A glutamate in one of the helices of the target, a DUF86 domain-containing protein from Clostridia, lay among several heavy-chain residues of the starting antibody Fv, presenting both its charged side chain and its backbone. The structures and binding outcomes described here were all computed, and none was measured.

Target sequence: MGPAGTCNYSPRLVQLCPGHFYRLGRVIVTASRIDLVRLTAKISDIEECLGILRGYAGYVDEQFLENAEAVRSARYTFIVLVEAAVNIAMHLCARLLRQAPATYAESFEMLAEHGFLPAELARRLAQMVGFRNLLVHGYEKIDDRRMLKVTREDLGDLELYLAAIREVLAREKGNHGQRR

Starting Fv: VH: DVQLQESGPSLVKPSQTLSLTCSVTGDSGSRLAWSWIRKFPGNRLEYMGYVNILESTYYNPSLKSRISITRDTSKNQYYLDLNSVTTEDTATYYCANLVRDYWGQGTLVTVSA VL: DIVLTQSPATLSVTPGNSVSLSCRASQSVRSAIHWYQQKSHESPRLLIKYANERVSGIPSRFRGRGRGTRFRLSINSVETEDFGMYFCQQSAQFLATFGGGTKLEIK

Modelled complex:
């Protein structure tokens, strides 16, 4: 849930939030099980992160490796990117699958088990979580060349992920409307 | 944990529709995607397609004009319909989830005049 | 489609000997190759996932290796319970495809 601008809750006041069911007196309207506004914002966050990282992928090696600000920006941006991807996956697991993955990495495998991602893509996204964990917790052992290699070789998987997520969102909107 | 049972006729005439049901029981099976896979008499396996909880489907292009995979979530049942069958469709049909390694026992369907 | 070609089609072996089965992909599947055993009148059983990860409960005599387009399943000291069909399967795409199988039979 975003800060104060998305949902305001009070015991006396039922707030209109995504995923709540409301009766309008003439038509039973089933609200979407997923928070489409939030997920669309997360998709935009991922797209922004990808744009930044693609810029670094184009650097000559020395241009990147000798630039502490670029290295730090790429590492931080990758952390934000992966966390946004996980946020989407966790939301879908909870709202569509009614399951809580034990780890960030398991969220992607769960999507594959339920036919939302190919299994190999899910495995590669889980490996990105592993690298994100190294950036957050194991930092003194990270080779800057590895960060650069990731920007050059692995970002396509996030593009495939976004395509799969957009298909899920489009289907949920269509199915939800058809069910009345 | 999860159990799968295929059911349907064992004999179908050419040009008819082959219709099979996969019944899923167990705690975690109700929201998984379920696939149909068939094994021909020569031991060749063919992935046919899947349906997921959103009723999105994926079909093997070689079958795309003849195949329909659907689900009834309230019954936890998943259906294969294969139209206009020929003797080349004689096979053992399985429902499965390949990621979890769940397989039904399989049901042999013979297509014969 | 990603075509998987298994060889040999049939492999005759005396129990106690070791064998190696081949699976070749028509394009790179990285490590997304899985090996199944199917005995008569049974459903397929996953042995190895992602080229070299043995599934829990599978005996250590089964070993997988390879990546890209060339993969092997090795069975060290074949036991009588190991006879049956062996298939490779790729999960690089939504369209799963299987190899044609290798029949492991007693010599």
């Amino acid at each position: 849930m975003g800060p104060a601008g998305t949902c305001n809750y009070s015991p006396r006041l039922v707030q209109l939030c995504p995923g709540h069911f409301y009766r309008l007196g003439r038509v039973i309207v089933t609200a979407s099980r997923i928070d489409l506004v939030r997920l669309t914002a997360k998709i935009s966050d991922i797209e922004e992160c990808l744009g930044i990282l693609r810029g670094y992928a184009g650097y000559v090696d020395e241009q990147f490796l000798e630039n502490a600000e670029a290295v730090r920006s790429a590492r931080y941006t990758f952390i934000v990117l992966v966390e946004a991807a996980v946020n989407i996956a966790m939301h879908l697991c909870a709202r569509l699958l009614r399951q809580a993955p034990a780890t960030y990495a398991e969220s992607f495998e769960m999507l594959a088990e339920h036919g939302f991602l190919p299994a190999e893509l899910a495995r590669r996204l889980a490996q990105m979580v592993g690298f994100r964990n190294l950036l957050v917790h194991g930092y003194e052992k990270i080779d800057d060349r590895r960060m650069l290699k990731v920007t050059r070789e692995d970002l396509g998987d996030l593009e495939l992920y976004l395509a799969a997520i957009r298909e899920v969102l489009a289907r949920e909107k269509g199915n939800h409307g058809q069910r009345r | 944990d999860v159990q799968l049972q295929e059911s349907g006729p064992s004999l179908v005439k050419p040009s008819q529709t082959l219709s099979l049901t996969c019944s899923v029981t167990g705690d975690s099976g109700s929201r998984l995607a379920w696939s149909w896979i068939r094994k021909f008499p020569g031991n060749r396996l063919e992935y046919m397609g899947y349906v997921n909880i959103l009723e999105s489907t994926y079909y093997n292009p070689s079958l795309k004009s003849r195949i329909s995979i659907t689900r009834d979530t309230s019954k936890n049942q998943y259906y294969l319909d294969l139209n206009s069958v020929t003797t080349e469709d004689t096979a053992t049909y399985y429902c499965a989830n390949l990621v979890r390694d769940y397989w039904g026992q399989g049901t042999l369907v013979t297509v014969s005049a | 489609d990603i075509v998987l070609t298994q060889s040999p089609a049939t492999l005759s072996v005396t129990p106690g000997n070791s064998v190696s089965l081949s699976c070749r992909a028509s394009q790179s599947v990285r490590s997304a190759i899985h090996w199944y055993q199917q005995k008569s009148h049974e459903s397929p059983r996953l042995l190895i996932k992602y080229a070299n990860e043995r599934v829990s409960g599978i005996p250590s005599r089964f070993r997988g290796r390879g990546r890209g387009t060339r993969f092997r399943l090795s069975i060290n000291s074949v036991e009588t319970e190991d006879f049956g069909m062996y298939f490779c399967q790729q999960s690089a795409q939504f369209l799963a495809t299987f190899g044609g199988g290798t029949k492991l039979e007693i010599k």

Numbering runs sequentially along each chain. Binder residues carry the prefix VH or VL, and unprefixed residues, such as that glutamate, E113, belong to the target. Each round was compared with the baseline, the best design up to that point.

The first round combined VL S31E+Q93G, and predicted affinity rose. Neither original residue, in CDR-L1 and CDR-L3 respectively, had made a steady contact. VL E31 now lay near the like-charged E120, VL G93 grazed P118, and VL F94 gained contact with F116. Glycine may have let CDR-L3 settle against the target, although neither mutation was tested alone. Both were carried forward.

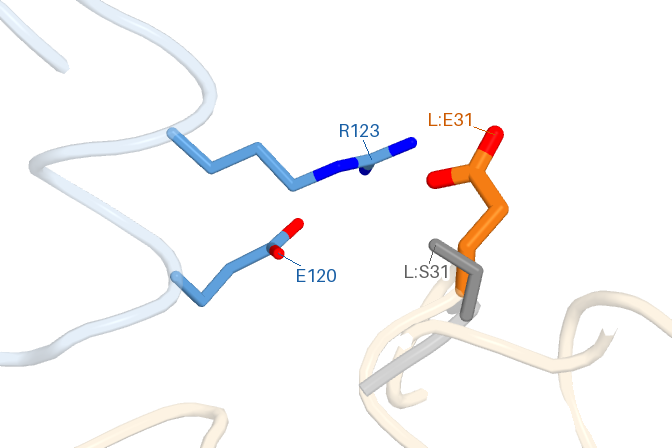
VL S31E near E120 and R123, with the old side chain in gray, the new one in orange and target residues in blue. Only one of the repeated predictions is pictured each time, with dashes for its possible hydrogen bonds; the text goes by what most predictions agree on, which may be fewer bonds.

The effect of VH L32Y + VL G93W was to weaken predicted binding. In CDR-H1, tyrosine lay against E113 and H114 just as leucine had, while the tryptophan reached L160 in place of P118. These contacts did not explain the loss.

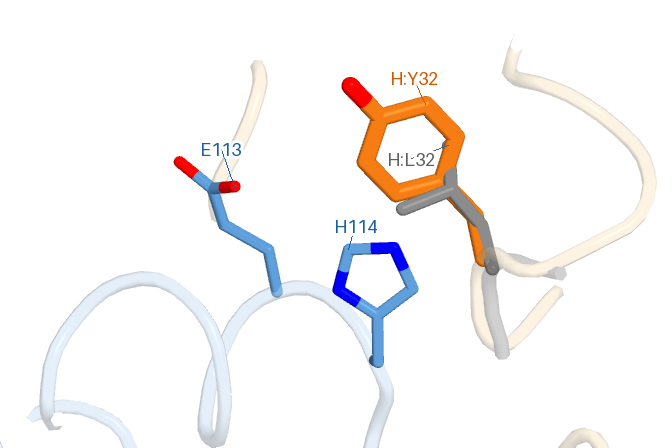
VH L32Y beside E113 and H114.

With VH A33Y, the complex was predicted to form about as readily as before. Alanine had touched H114 and made a backbone-to-backbone hydrogen bond with E113. Tyrosine spread across E113, H114 and G115 but lacked that bond, so the extra surface may only have offset its loss. Alanine was retained.

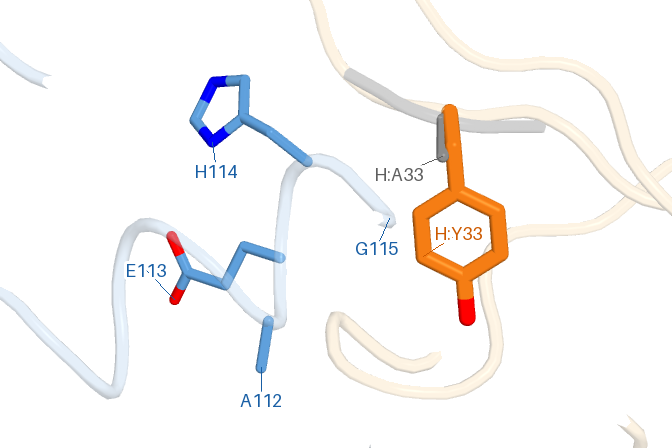
VH A33Y with A112, E113, H114 and G115.

Carrying VH R31V, the binder was expected to engage the target much less readily. This CDR-H1 arginine had rested against L97 and R98, despite sharing the latter's charge, whereas valine touched only H114. Relieving the repulsion was apparently not enough when the replacement had neither arginine's reach nor a polar group.

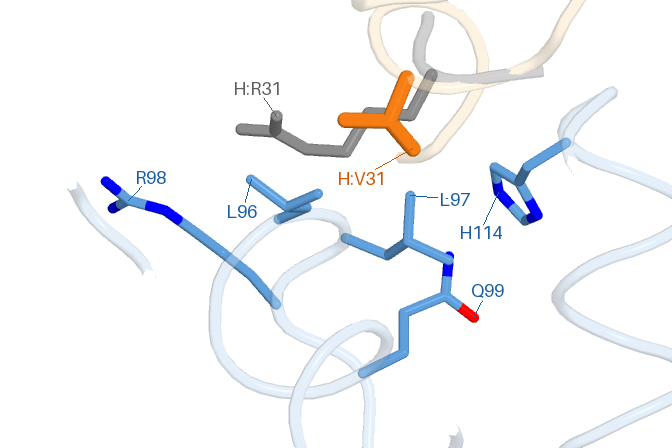
VH R31V among L96, L97, R98, Q99 and H114.

The VH N52D+N97D variant was predicted to lose much of its affinity. VH N52 in CDR-H2 had hydrogen-bonded to the G115 backbone and touched F116, and VH N97 in CDR-H3 had bonded to the E113 backbone. The variant could not be placed reliably. Aspartate cannot donate a hydrogen bond to a carbonyl as asparagine can, which may have mattered at either position.

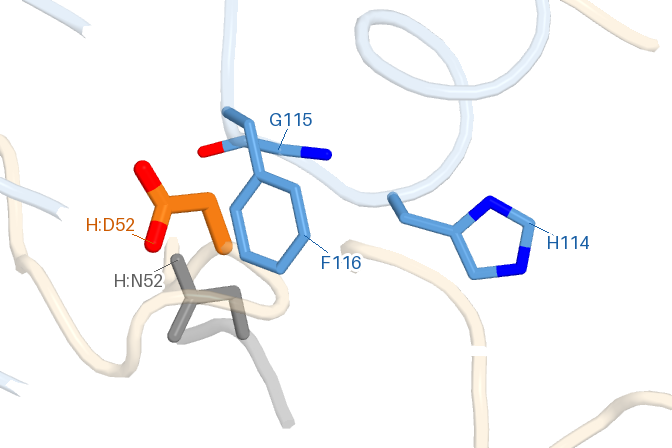
VH N52D, laid onto the earlier design's pose, with H114, G115 and F116.

For VH A33E + VL A32Y, modelled affinity was severely compromised. The alanines had sat against E113 and H114 on the VH side and E120 on the VL side, and the variant's placement was uncertain. A carboxylate beside E113 could have been repelled, or the tyrosine could have crowded E120.

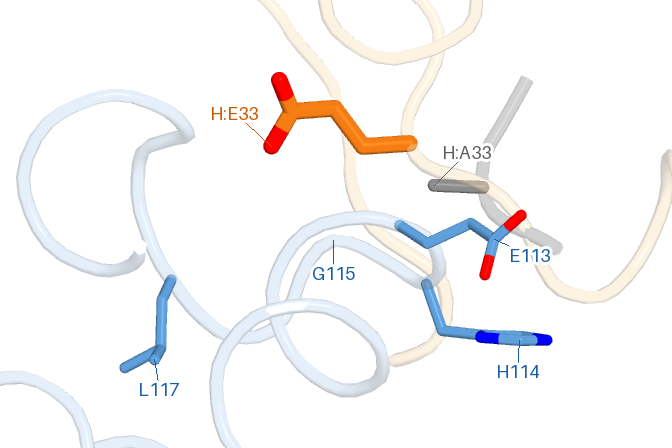
VH A33E with E113, H114, G115 and L117.

Next came VH N52D + VL Y50V, which sharply lowered predicted affinity. Again no dependable arrangement emerged. Besides the asparagine's bond to G115, this pair gave up a CDR-L2 tyrosine that had bonded to the A119 backbone and leaned on R123. Valine, short and nonpolar, was poorly suited to either task.

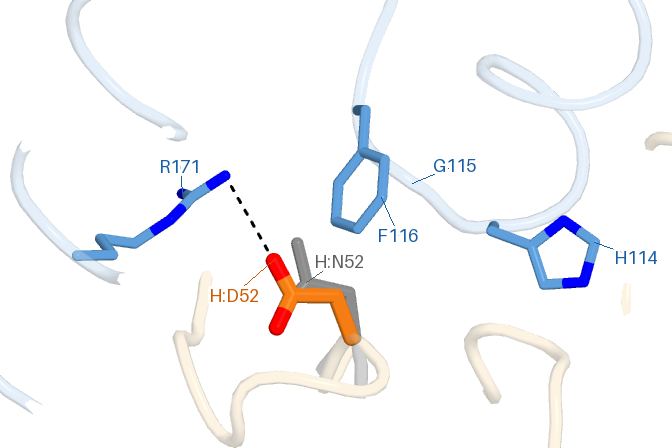
VH N52D with H114, G115, F116 and R171.

The effect of VH R31L+N97I was to make predicted binding far weaker. Aliphatic side chains replaced the arginine beside L97 and R98 and the asparagine bonded to E113, and the model found no trustworthy position for the binder. Lost polar groups were a plausible cause, although the two effects could not be separated.

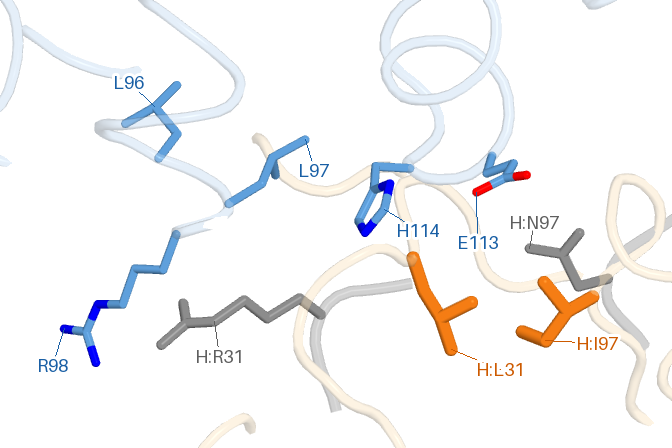
VH R31L+N97I, laid onto the earlier design's pose, with L96, L97, R98, E113 and H114.

Upon VH E55W+V99R, the modelled complex formed far less readily. In CDR-H2, tryptophan kept the backbone bond to R171 and added contact with R180. In CDR-H3, arginine extended valine's contact with E113 to A112 and A119, without a salt bridge. VH S56 gained a bond to R171, but VH L54 lost its own, VH L32 left E113, and VH A33 left H114. The added bulk may have displaced these neighbors.

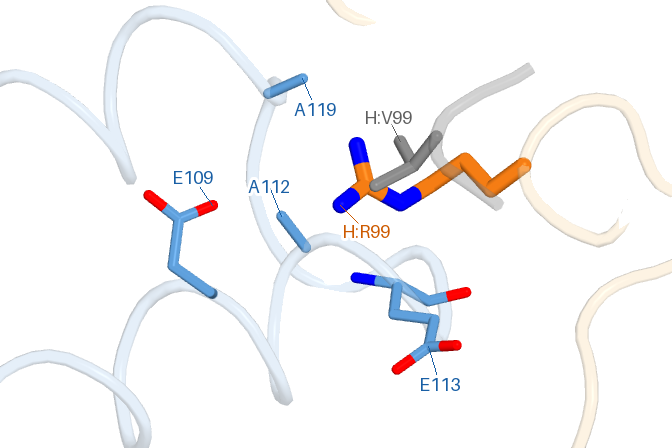
VH V99R with E109, A112, E113 and A119.

With VL A92F, the binder was predicted to bind more readily. The CDR-L3 alanine had only brushed P118 and E120, whereas phenylalanine rested against E120. The ring probably covered the nonpolar stem of the glutamate more fully. This single mutation joined the baseline.

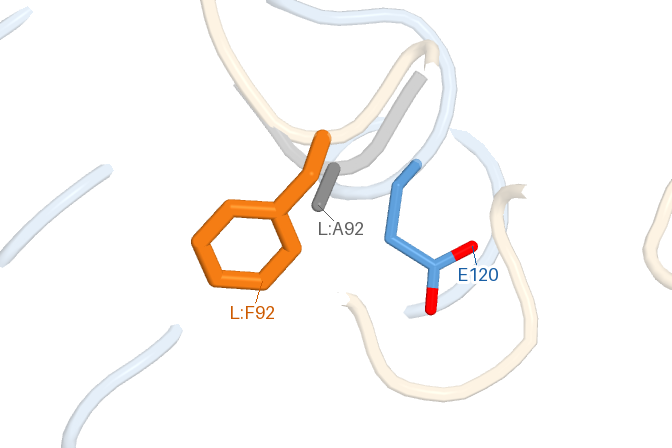
VL A92F beside E120.

The VH N97Q + VL F92H variant was expected to suffer a large loss of affinity. Glutamine preserved the bond to the E113 backbone, but histidine only skimmed P118, E120 and R124. VH L54 also lost its backbone bond to N175, and VL E31 lost a salt bridge it had been making with R123. Either the longer amide or the smaller, more polar ring could have shifted the fit.

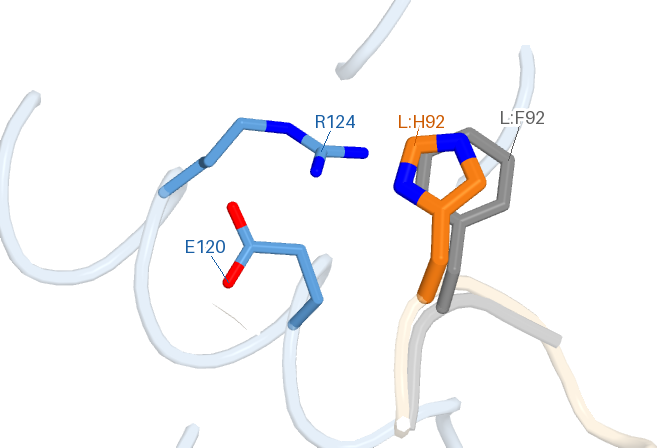
VL F92H with E120 and R124.

For VH R31S + VL A32G, predicted affinity improved. The arginine had touched L97 and bonded to the L96 backbone, but lay near the positive R33 and R98. Serine shed that charge and hydrogen-bonded to Q99 and H114, as valine could not have done. Glycine loosened the contact with E120, while VL Y50 and VL S91 closed on A119, the latter adding a backbone bond, and VL E31 no longer sat close to E120. Either mutation could have contributed, and both were kept.

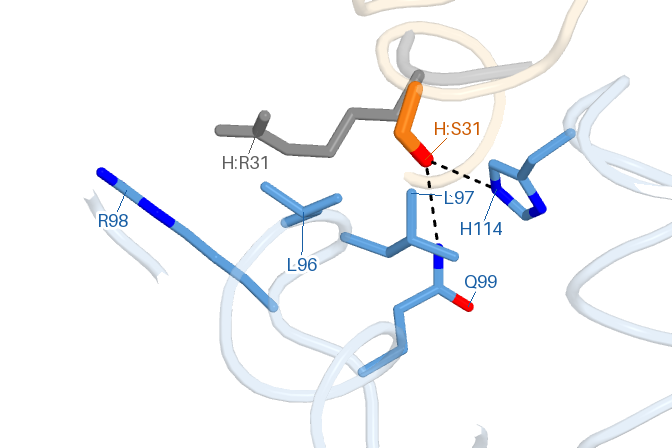
VH R31S among L96, L97, R98, Q99 and H114.

The following round tried VH E55Y, which left predicted affinity essentially level. Glutamate had by then only a marginal contact with R171, and tyrosine bonded to it through the backbone. Such a bond needs no particular side chain, which may explain the indifference. The baseline stood.

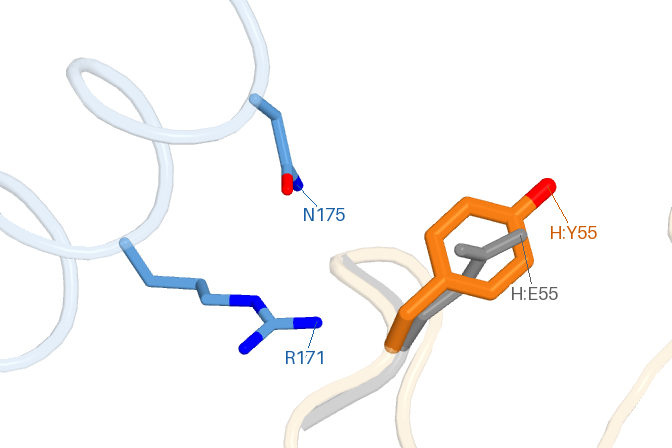
VH E55Y near R171 and N175.

The effect of VH N52I + VL S91E was to make computed binding much weaker. Isoleucine kept the contact with F116 and added G115, and VH S56 bonded to R171. Glutamate still touched A119 but lost serine's backbone bonds to A119 and E120. VL Y50 also let go of A119, and VL R30 stopped resting on E120. A longer, acidic side chain may have pried this region open, though the isoleucine could have shared responsibility.

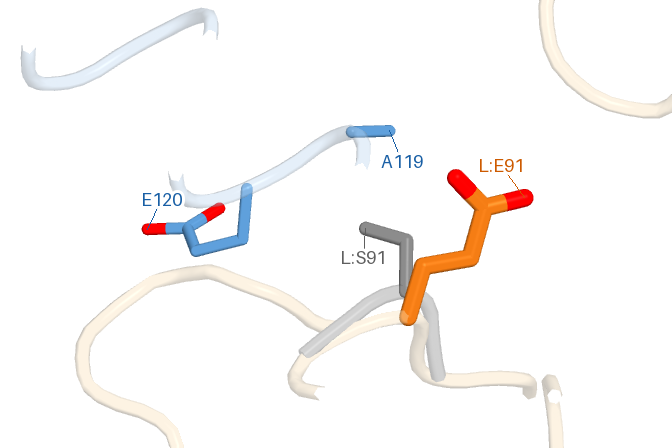
VL S91E beside A119 and E120.

Upon VH S28N + VL Y50Q, the complex was predicted to form less readily. In CDR-H1, asparagine just reached Q99, where serine had made no steady contact. Glutamine bonded to E120 and R123 but abandoned tyrosine's hold on A119. The VL E53 salt bridge to R123 disappeared, as did packing of VH I53 against F116 and VL R30 against E120. The new bonds apparently did not repay these losses.

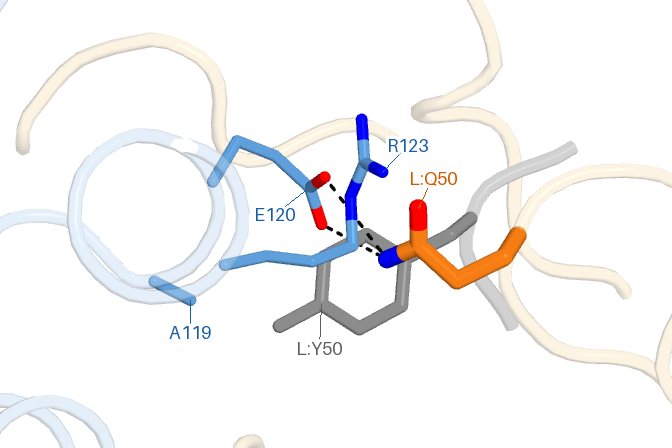
VL Y50Q with A119, E120 and R123.

The best design therefore carried VH R31S and VL S31E+A32G+A92F+Q93G. It was predicted to bind far better than the starting Fv, with a confidently modelled interface.

Final Fv: VH: DVQLQESGPSLVKPSQTLSLTCSVTGDSGSSLAWSWIRKFPGNRLEYMGYVNILESTYYNPSLKSRISITRDTSKNQYYLDLNSVTTEDTATYYCANLVRDYWGQGTLVTVSA VL: DIVLTQSPATLSVTPGNSVSLSCRASQSVREGIHWYQQKSHESPRLLIKYANERVSGIPSRFRGRGRGTRFRLSINSVETEDFGMYFCQQSFGFLATFGGGTKLEIK

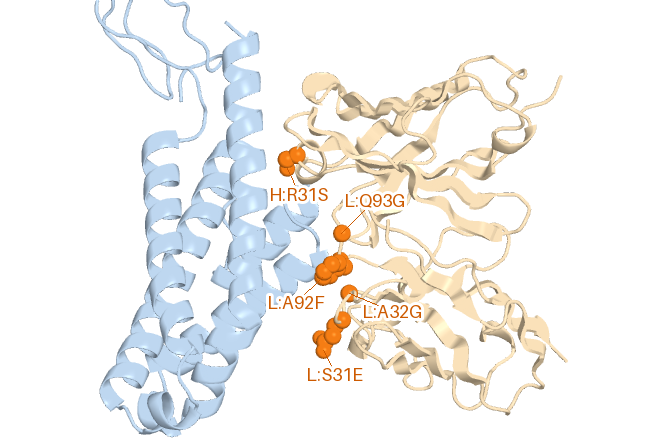
The final complex, with the target in pale blue, the binder in pale orange and side chains that differ from the start as orange spheres.

For this target, the predictions favored a close fit to the backbone from E113 to E120, with hydrogen bonds from VH A33, VH Y50, VH N97, VL Y50 and VL S91. Nonpolar side chains covered the hydrophobic surface, with VH I53 and VH L54 at F116 and VL F94 at L117 and P118. Complementary charges paired VH R100 with E113, VL R30 with E120 and D157, and VL E31 and VL E53 with R123.

The favored choices were a small polar residue at VH 31, glycines at VL 32 and VL 93, and phenylalanine at VL 92, although only the last was isolated and its contact was not evident in the final model. The predictions argued against aliphatic residues at VH 31 and found no gain from tyrosine at VH 33 or VH 55. On the less certain evidence of paired mutations, they also discouraged replacing VH N52, VH N97 or VL Y50, adding bulk at VH 99, and placing acids at VH 33 or VL 91, close to the target's own glutamates.